# Editing a minibinder against a Eubacteriales nucleotide kinase

Target, a nucleotide kinase from Eubacteriales: MKKLIFISGTMGVGKSTVSERLYRELDDAVYLDGDWCWKMHPFVVSEENKRMVLENIAFLLRQFLENPSFQYVVFCWVMQEEAIAKELLRRLEGCAYELYRFKLVCNPDALRARLQSNVDVGLREAEVIERSVARLPLYEAVGGVPLDVGEMTVEETVETIRKRLKTAFR

Starting binder, 72 residues: HRLSPEARATLRELARRLMRVEISPREVIDELKEAIRTEERDEVAQTFVDDVLALGDDDDFPFLQSIYYSLD

In silico complex, binder last:
Amino acid sequence: MKKLIFISGTMGVGKSTVSERLYRELDDAVYLDGDWCWKMHPFVVSEENKRMVLENIAFLLRQFLENPSFQYVVFCWVMQEEAIAKELLRRLEGCAYELYRFKLVCNPDALRARLQSNVDVGLREAEVIERSVARLPLYEAVGGVPLDVGEMTVEETVETIRKRLKTAFR
Amino acid sequence: HRLSPEARATLRELARRLMRVEISPREVIDELKEAIRTEERDEVAQTFVDDVLALGDDDDFPFLQSIYYSLD
Repeated sequence: MKKLIFISGTMGVGKSTVSERLYRELDDAVYLDGDWCWKMHPFVVSEENKRMVLENIAFLLRQFLENPSFQYVVFCWVMQEEAIAKELLRRLEGCAYELYRFKLVCNPDALRARLQSNVDVGLREAEVIERSVARLPLYEAVGGVPLDVGEMTVEETVETIRKRLKTAFR
Repeated sequence: HRLSPEARATLRELARRLMRVEISPREVIDELKEAIRTEERDEVAQTFVDDVLALGDDDDFPFLQSIYYSLD
């Protein structure tokens, strides 16, 4: 049975880093970042673009799930509202897969420290630190296994995910 | 159709409060939902997103793209 892995979290928790490491460590894996489907210029958020992006993500995920080359499909996106994940899964009805949902969380001070490190090396503007921290509570209502990345390295987070992929049926 | 002057001013202030962390993202979503009870949804959402874009940067885009999903 193919495995579909959802990885969510606010900016700065390391979603992309964890997802990039995870899919490279899995045999026969493919990776999609939902933000890639929003790469447009100028950035235009409209009802039409919202629908298009969701349709494109669902199409790509279905294509991956139906392709015999892949046993693991890793999908990384903010998914700060449960309704987003539910709508994607509704569009994947009829595909044969096991769903694994993880949400990367950490206490506010740990997230501040991570983001401050990024600011110190010029990767992010300082003003985004408190905005991302303020978004952490949105994930309380989002489904998935919480992984506290403030207490774990990337390697430990990936290993925890991999262990759950091996034992989730049992 | 364009927003009333009062609604436009309210949305601009809401964006400023969000970006200064004077209001939580959940409260912002609730305020936007209230605004679409009397104003056109796409105009409310697009106006708010444009105001936040003017105040923020690319790191806010994932949150902004999700606003429309939150208003369903």

The site has a hydrophobic patch around target Trp38, Phe43, Val45, Leu54 and Trp77, and a basic region formed by target Arg124, Arg131 and Arg135. The binder's fourth helix spans both, flanked by contacts from its other helices. All structures and binding effects here are computed, not measured.

## Trial 1: L18E

Binder Leu18, in the first helix, only grazes target Arg131. As far as binding goes, L18E is predicted to be detrimental, so the starting sequence remains the working design. The variant cannot be placed reliably on the target. One possibility is that a charge here disturbs the binder's own packing.

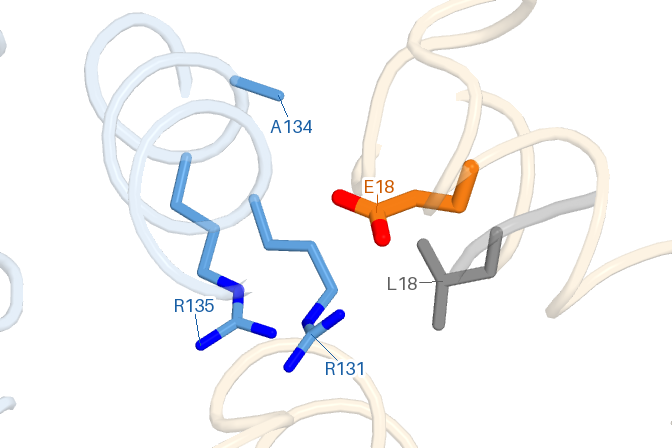
L18E overlaid on the earlier pose, with the old side chain gray, the new one orange, and target Arg131, Ala134 and Arg135 blue. Here and below, any dashes link polar atoms that lie close in one sampled model; some don't hold up in repeat predictions, and the text doesn't count them.

## Trial 2: Y69R

Binder Tyr69, in the fourth helix, lies against target Trp38, Lys50, Leu54, Trp77 and Ile84 and hydrogen-bonds to the Lys50 backbone. For the Y69R variant, binding probably deteriorates, and the edit is dropped. No dependable arrangement emerges, but a charged arginine plausibly suits this largely nonpolar pocket less than a ring does.

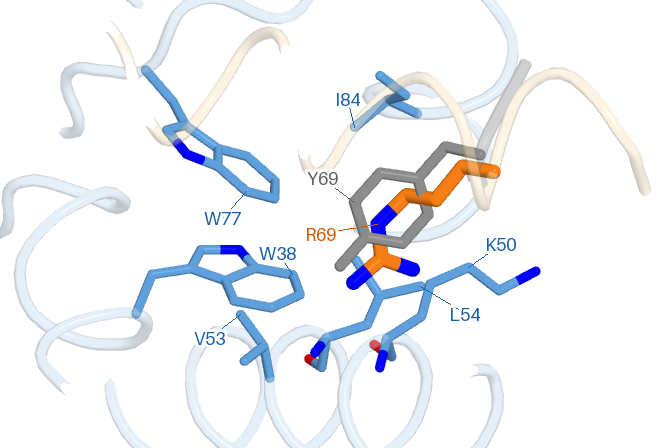
Y69R overlaid on the earlier pose, among target Trp38, Lys50, Leu54 and Trp77.

## Trial 3: M19L

Binder Met19, in the first helix, rests on target Arg131. The complex bearing M19L is likely no different in strength from that of the working design, so methionine stays. Leucine keeps the contact and adds a backbone hydrogen bond to the same arginine, suggesting that either nonpolar side chain serves.

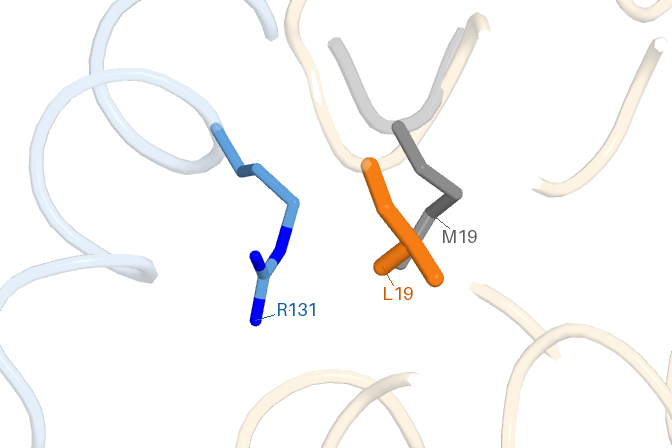
M19L beside target Arg131.

## Trial 4: Y69F

This edit removes the hydroxyl from binder Tyr69, which fills the nonpolar pocket and bonds to the target Lys50 backbone. If Y69F is introduced, binding is expected to stay about the same, and tyrosine is retained. Phenylalanine touches target Lys50, Leu54 and Ile84 but loses the hydrogen bond and the tryptophan contacts. New contacts elsewhere, with target Phe43 and Val45, may compensate.

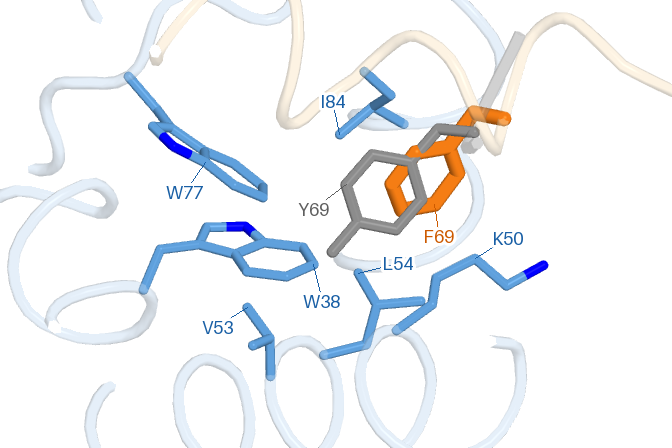
Y69F among target Trp38, Lys50, Leu54, Trp77 and Ile84.

## Trial 5: Q65A

Binder Gln65, in the fourth helix, hydrogen-bonds to target Trp38 and touches both it and Phe43. As a result of Q65A, predicted affinity holds, and the working design is unchanged. Alanine loses the bond but still meets both rings, so that bond seems to contribute little here.

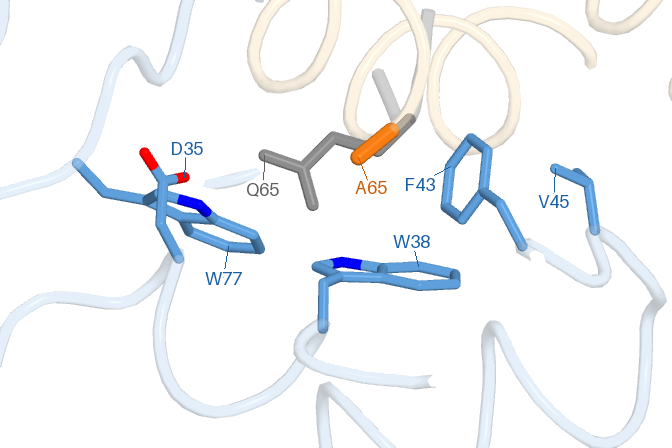
Q65A near target Asp35, Trp38, Phe43 and Trp77.

## Trial 6: V49A

Binder Val49, in the third helix, sits against target Val45. For modelled binding, V49A is beneficial, and it enters the working design. Alanine contacts target Phe43 instead, while binder Ala45, Leu64 and Arg41 reach target Val45, Phe43 and Glu47, respectively. The smaller side chain may let the helix settle closer to this target loop.

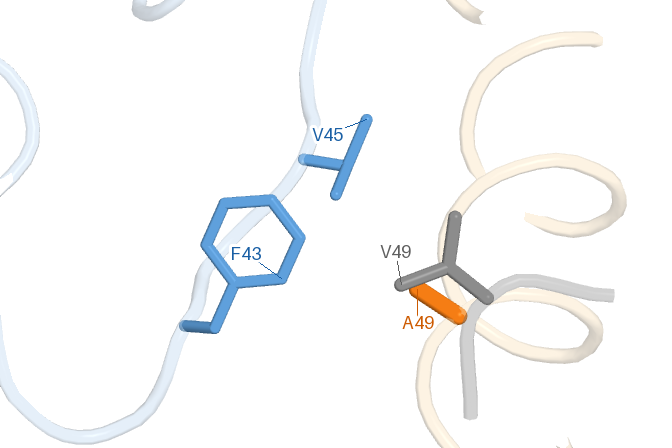
V49A beside target Phe43 and Val45.

## Trial 7: F61Q and P62S

In the fourth helix, binder Phe61 touches target Phe43, and binder Pro62 touches target Asp35 and Val78. The complex bearing F61Q and P62S is likely tighter than with the working design, and both edits are carried forward.

Binder Gln61 stays against target Phe43 and hydrogen-bonds to the target Trp38 backbone. Binder Ser62 stays against target Val78 and bonds to target Asp35. Adding polar partners while keeping packing may explain the gain, though neither edit can be credited alone.

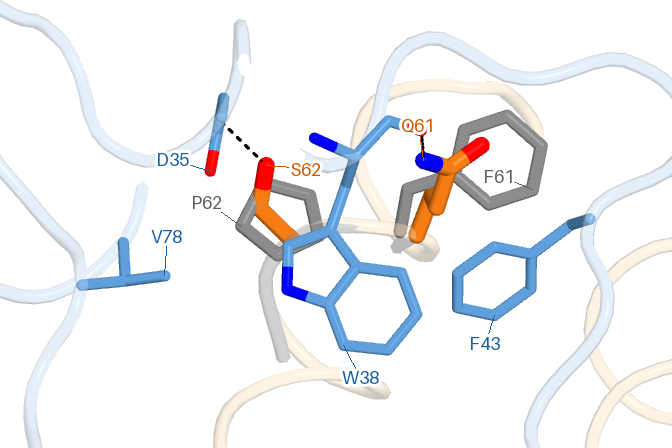
F61Q and P62S with target Asp35, Trp38, Phe43 and Val78.

## Trial 8: Y69F

In the updated design, binder Tyr69 has the same pocket contacts and the same bond to the target Lys50 backbone. If Y69F is introduced now, binding is predicted to weaken, so tyrosine stays. Phenylalanine preserves the packing but loses the bond, with nothing gained elsewhere. Set beside trial 4, this suggests that the hydroxyl's value depends on the surrounding interface.

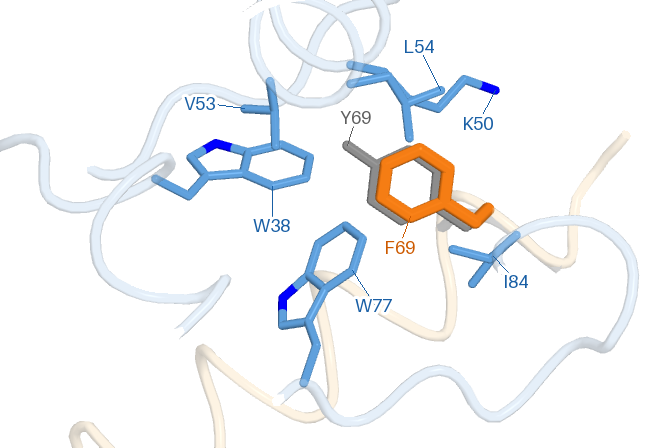
Y69F with target Trp38, Lys50, Leu54, Trp77 and Ile84.

## Trial 9: V21A

Binder Val21, in a loop, contacts target Glu130 and Arg131. With V21A, computed affinity holds, and the edit is not adopted. Alanine reaches only target Glu130, while binder Ser66 gains a hydrogen bond to the target Gln80 backbone. Valine's extra bulk appears dispensable.

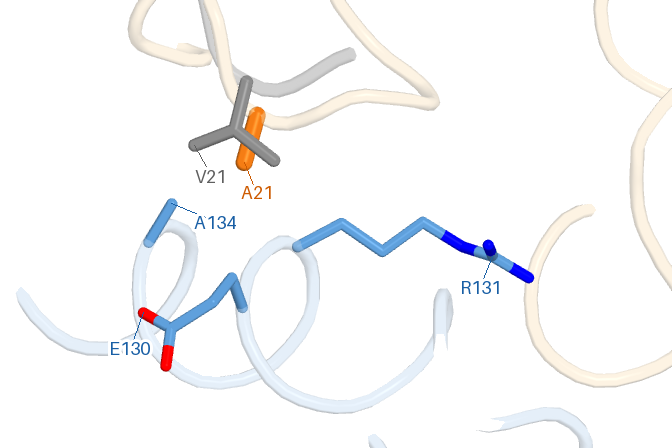
V21A near target Glu130, Arg131 and Ala134.

## Trial 10: Y68I

Binder Tyr68, in the fourth helix, leans on target Val45 and Lys50, and its backbone hydrogen-bonds to that lysine. As far as predicted binding goes, Y68I is beneficial, and it joins the working design. Isoleucine keeps these interactions and adds target Trp38. Its compact, branched shape may fit the patch better, even though binder Arg41 loses a salt bridge to target Glu47.

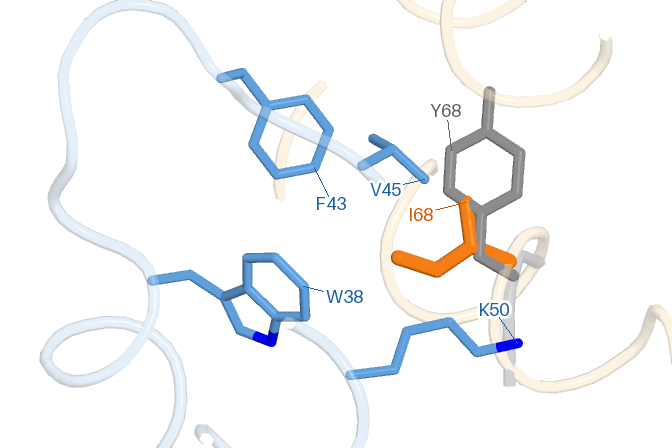
Y68I among target Trp38, Phe43, Val45 and Lys50.

## Trial 11: I68L

Binder Ile68 now touches target Trp38, Val45 and Lys50. For the I68L variant, binding probably persists unchanged, and isoleucine stays. Leucine lies against target Phe43 and Val45 and keeps the backbone bond, while salt bridges form elsewhere to target Glu47 and Glu81. The patch seems to accept either aliphatic shape.

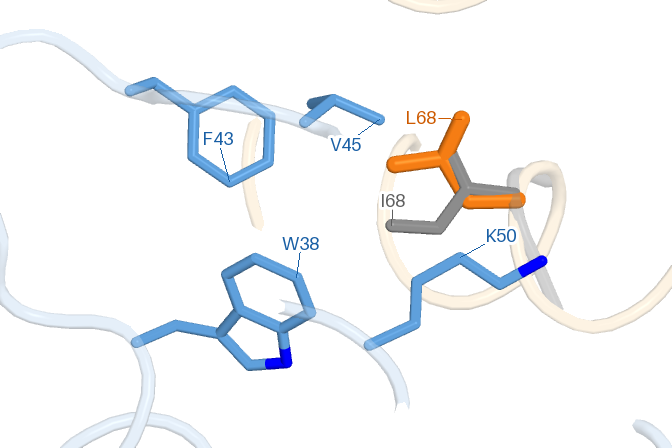
I68L among target Trp38, Phe43, Val45 and Lys50.

## Trial 12: R26L

Binder Arg26, in the second helix, by now only brushes target Leu138. The complex bearing R26L is likely about as tight as before, so the working design stands. Leucine makes no consistent contact with the target, which fits a peripheral position.

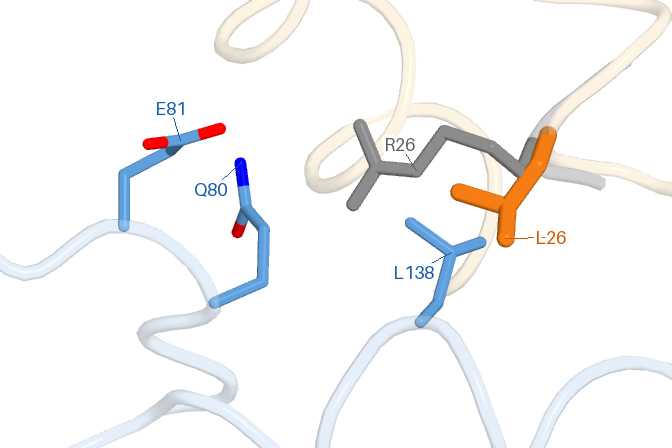
R26L near target Gln80, Glu81 and Leu138.

## Trial 13: S62P and Q65A

Binder Ser62 hydrogen-bonds to target Asp35, while binder Gln65 now bonds to target Asp35 and Trp77 and rests on Trp38. If S62P and Q65A are introduced, binding is expected to weaken, and both are discarded.

Proline touches target Asp35 and alanine touches target Trp38 and Phe43, but the hydrogen bonds are gone. Losing this polar network is the likely cost. Q65A is neutral in trial 5, but glutamine has different partners there, so proline cannot be blamed alone.

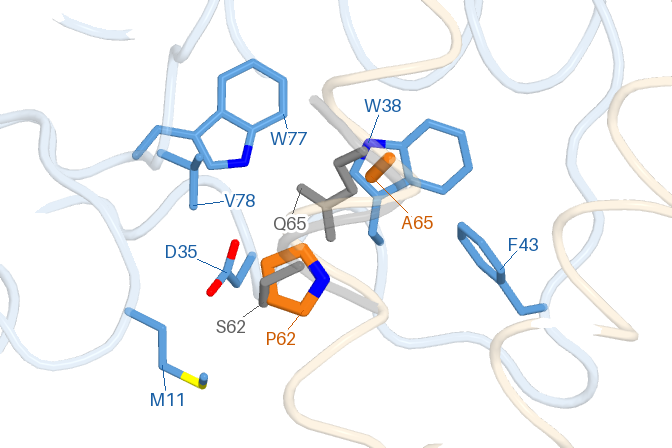
S62P and Q65A with target Asp35, Trp38, Phe43 and Trp77.

## Trial 14: R41K and I68Y

Binder Arg41, in the third helix, contacts target Glu47, and binder Ile68 contacts target Trp38, Val45 and Lys50. As a result of R41K and I68Y, predicted affinity decreases sharply, and neither is kept. The variant has no trustworthy placement to inspect. Undoing trial 10 probably contributes, but earlier designs accommodate Tyr68, so the size of the loss is unexplained.

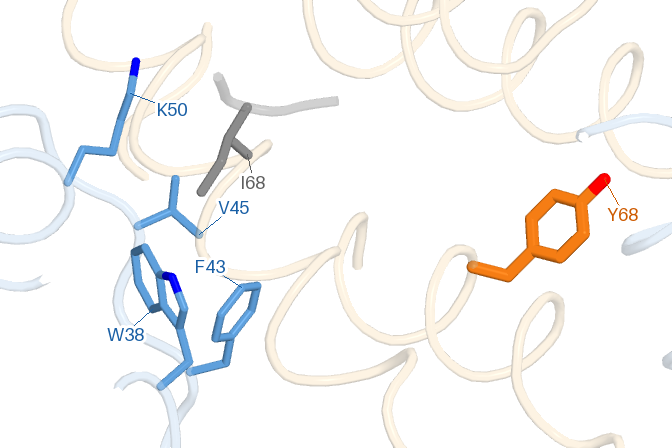
I68Y overlaid on the earlier pose, with target Trp38, Phe43, Val45 and Lys50.

## Trial 15: D59E

Binder Asp59, in the fourth helix, touches target Met11 and forms a salt bridge with target Arg124. For computed binding, D59E is neutral, and aspartate stays. Glutamate keeps both interactions and also lies along the arginine, suggesting that either length of acid works.

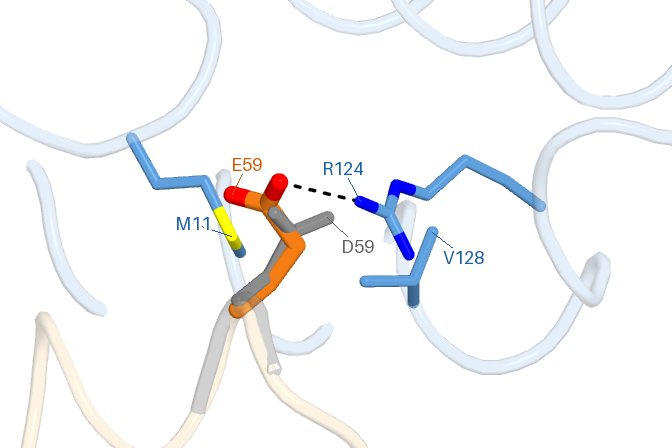
D59E near target Met11, Arg124 and Val128.

## Trial 16: L53A

Binder Leu53, in the third helix, presses against target Phe43. For the L53A variant, binding probably deteriorates greatly, and leucine is retained. Alanine has no lasting hold on the target, and binder Gln61 and Gln65 lose their bonds to target Trp38 and Asp35, respectively. Leucine's bulk may both cover the phenyl ring and steady the nearby polar network.

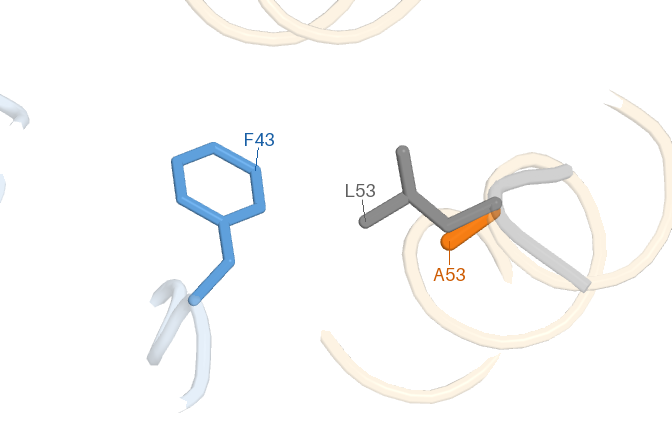
L53A beside target Phe43.

## The final design

The best design carries V49A, F61Q, P62S and Y68I. It is predicted to bind far better than the start, with a confidently modelled interface.

Final sequence: HRLSPEARATLRELARRLMRVEISPREVIDELKEAIRTEERDEVAQTFADDVLALGDDDDQSFLQSIIYSLD

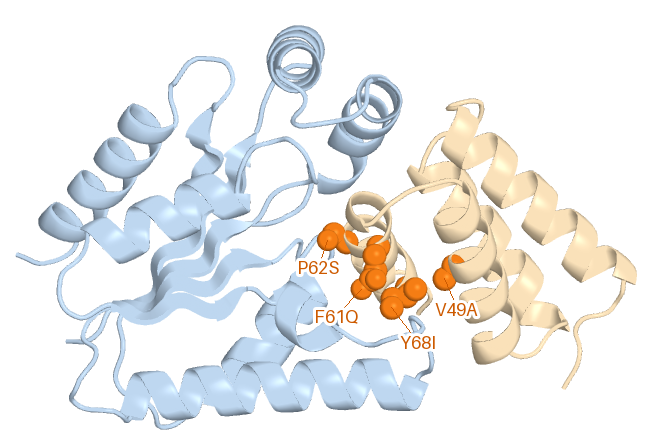
The final complex, with the target pale blue, the binder pale orange, and side chains that differ from the start as orange spheres.

## What this target wants

Around target Trp38, Phe43 and Val45, the predictions favor carefully sized nonpolar side chains: a small alanine at binder position 49, a larger leucine at 53, and isoleucine or leucine at 68. At binder position 69 they favor tyrosine, which fills the adjacent pocket and bonds to the target Lys50 backbone.

They also favor binder Gln61, Ser62 and Gln65 as a group, bonding to target Asp35, Trp38 and Trp77. Acids at binder positions 59 and 60 pair with the target's arginines, although no trial removes those charges. Binder positions 19, 21 and 26 tolerate the edits tried.

In the binder, the predictions argue against glutamate at 18, arginine at 69, losing the Tyr69 hydroxyl in the refined interface, and removing the polar groups at 62 and 65 together. They weigh most heavily against shortening Leu53 to alanine or combining R41K with I68Y.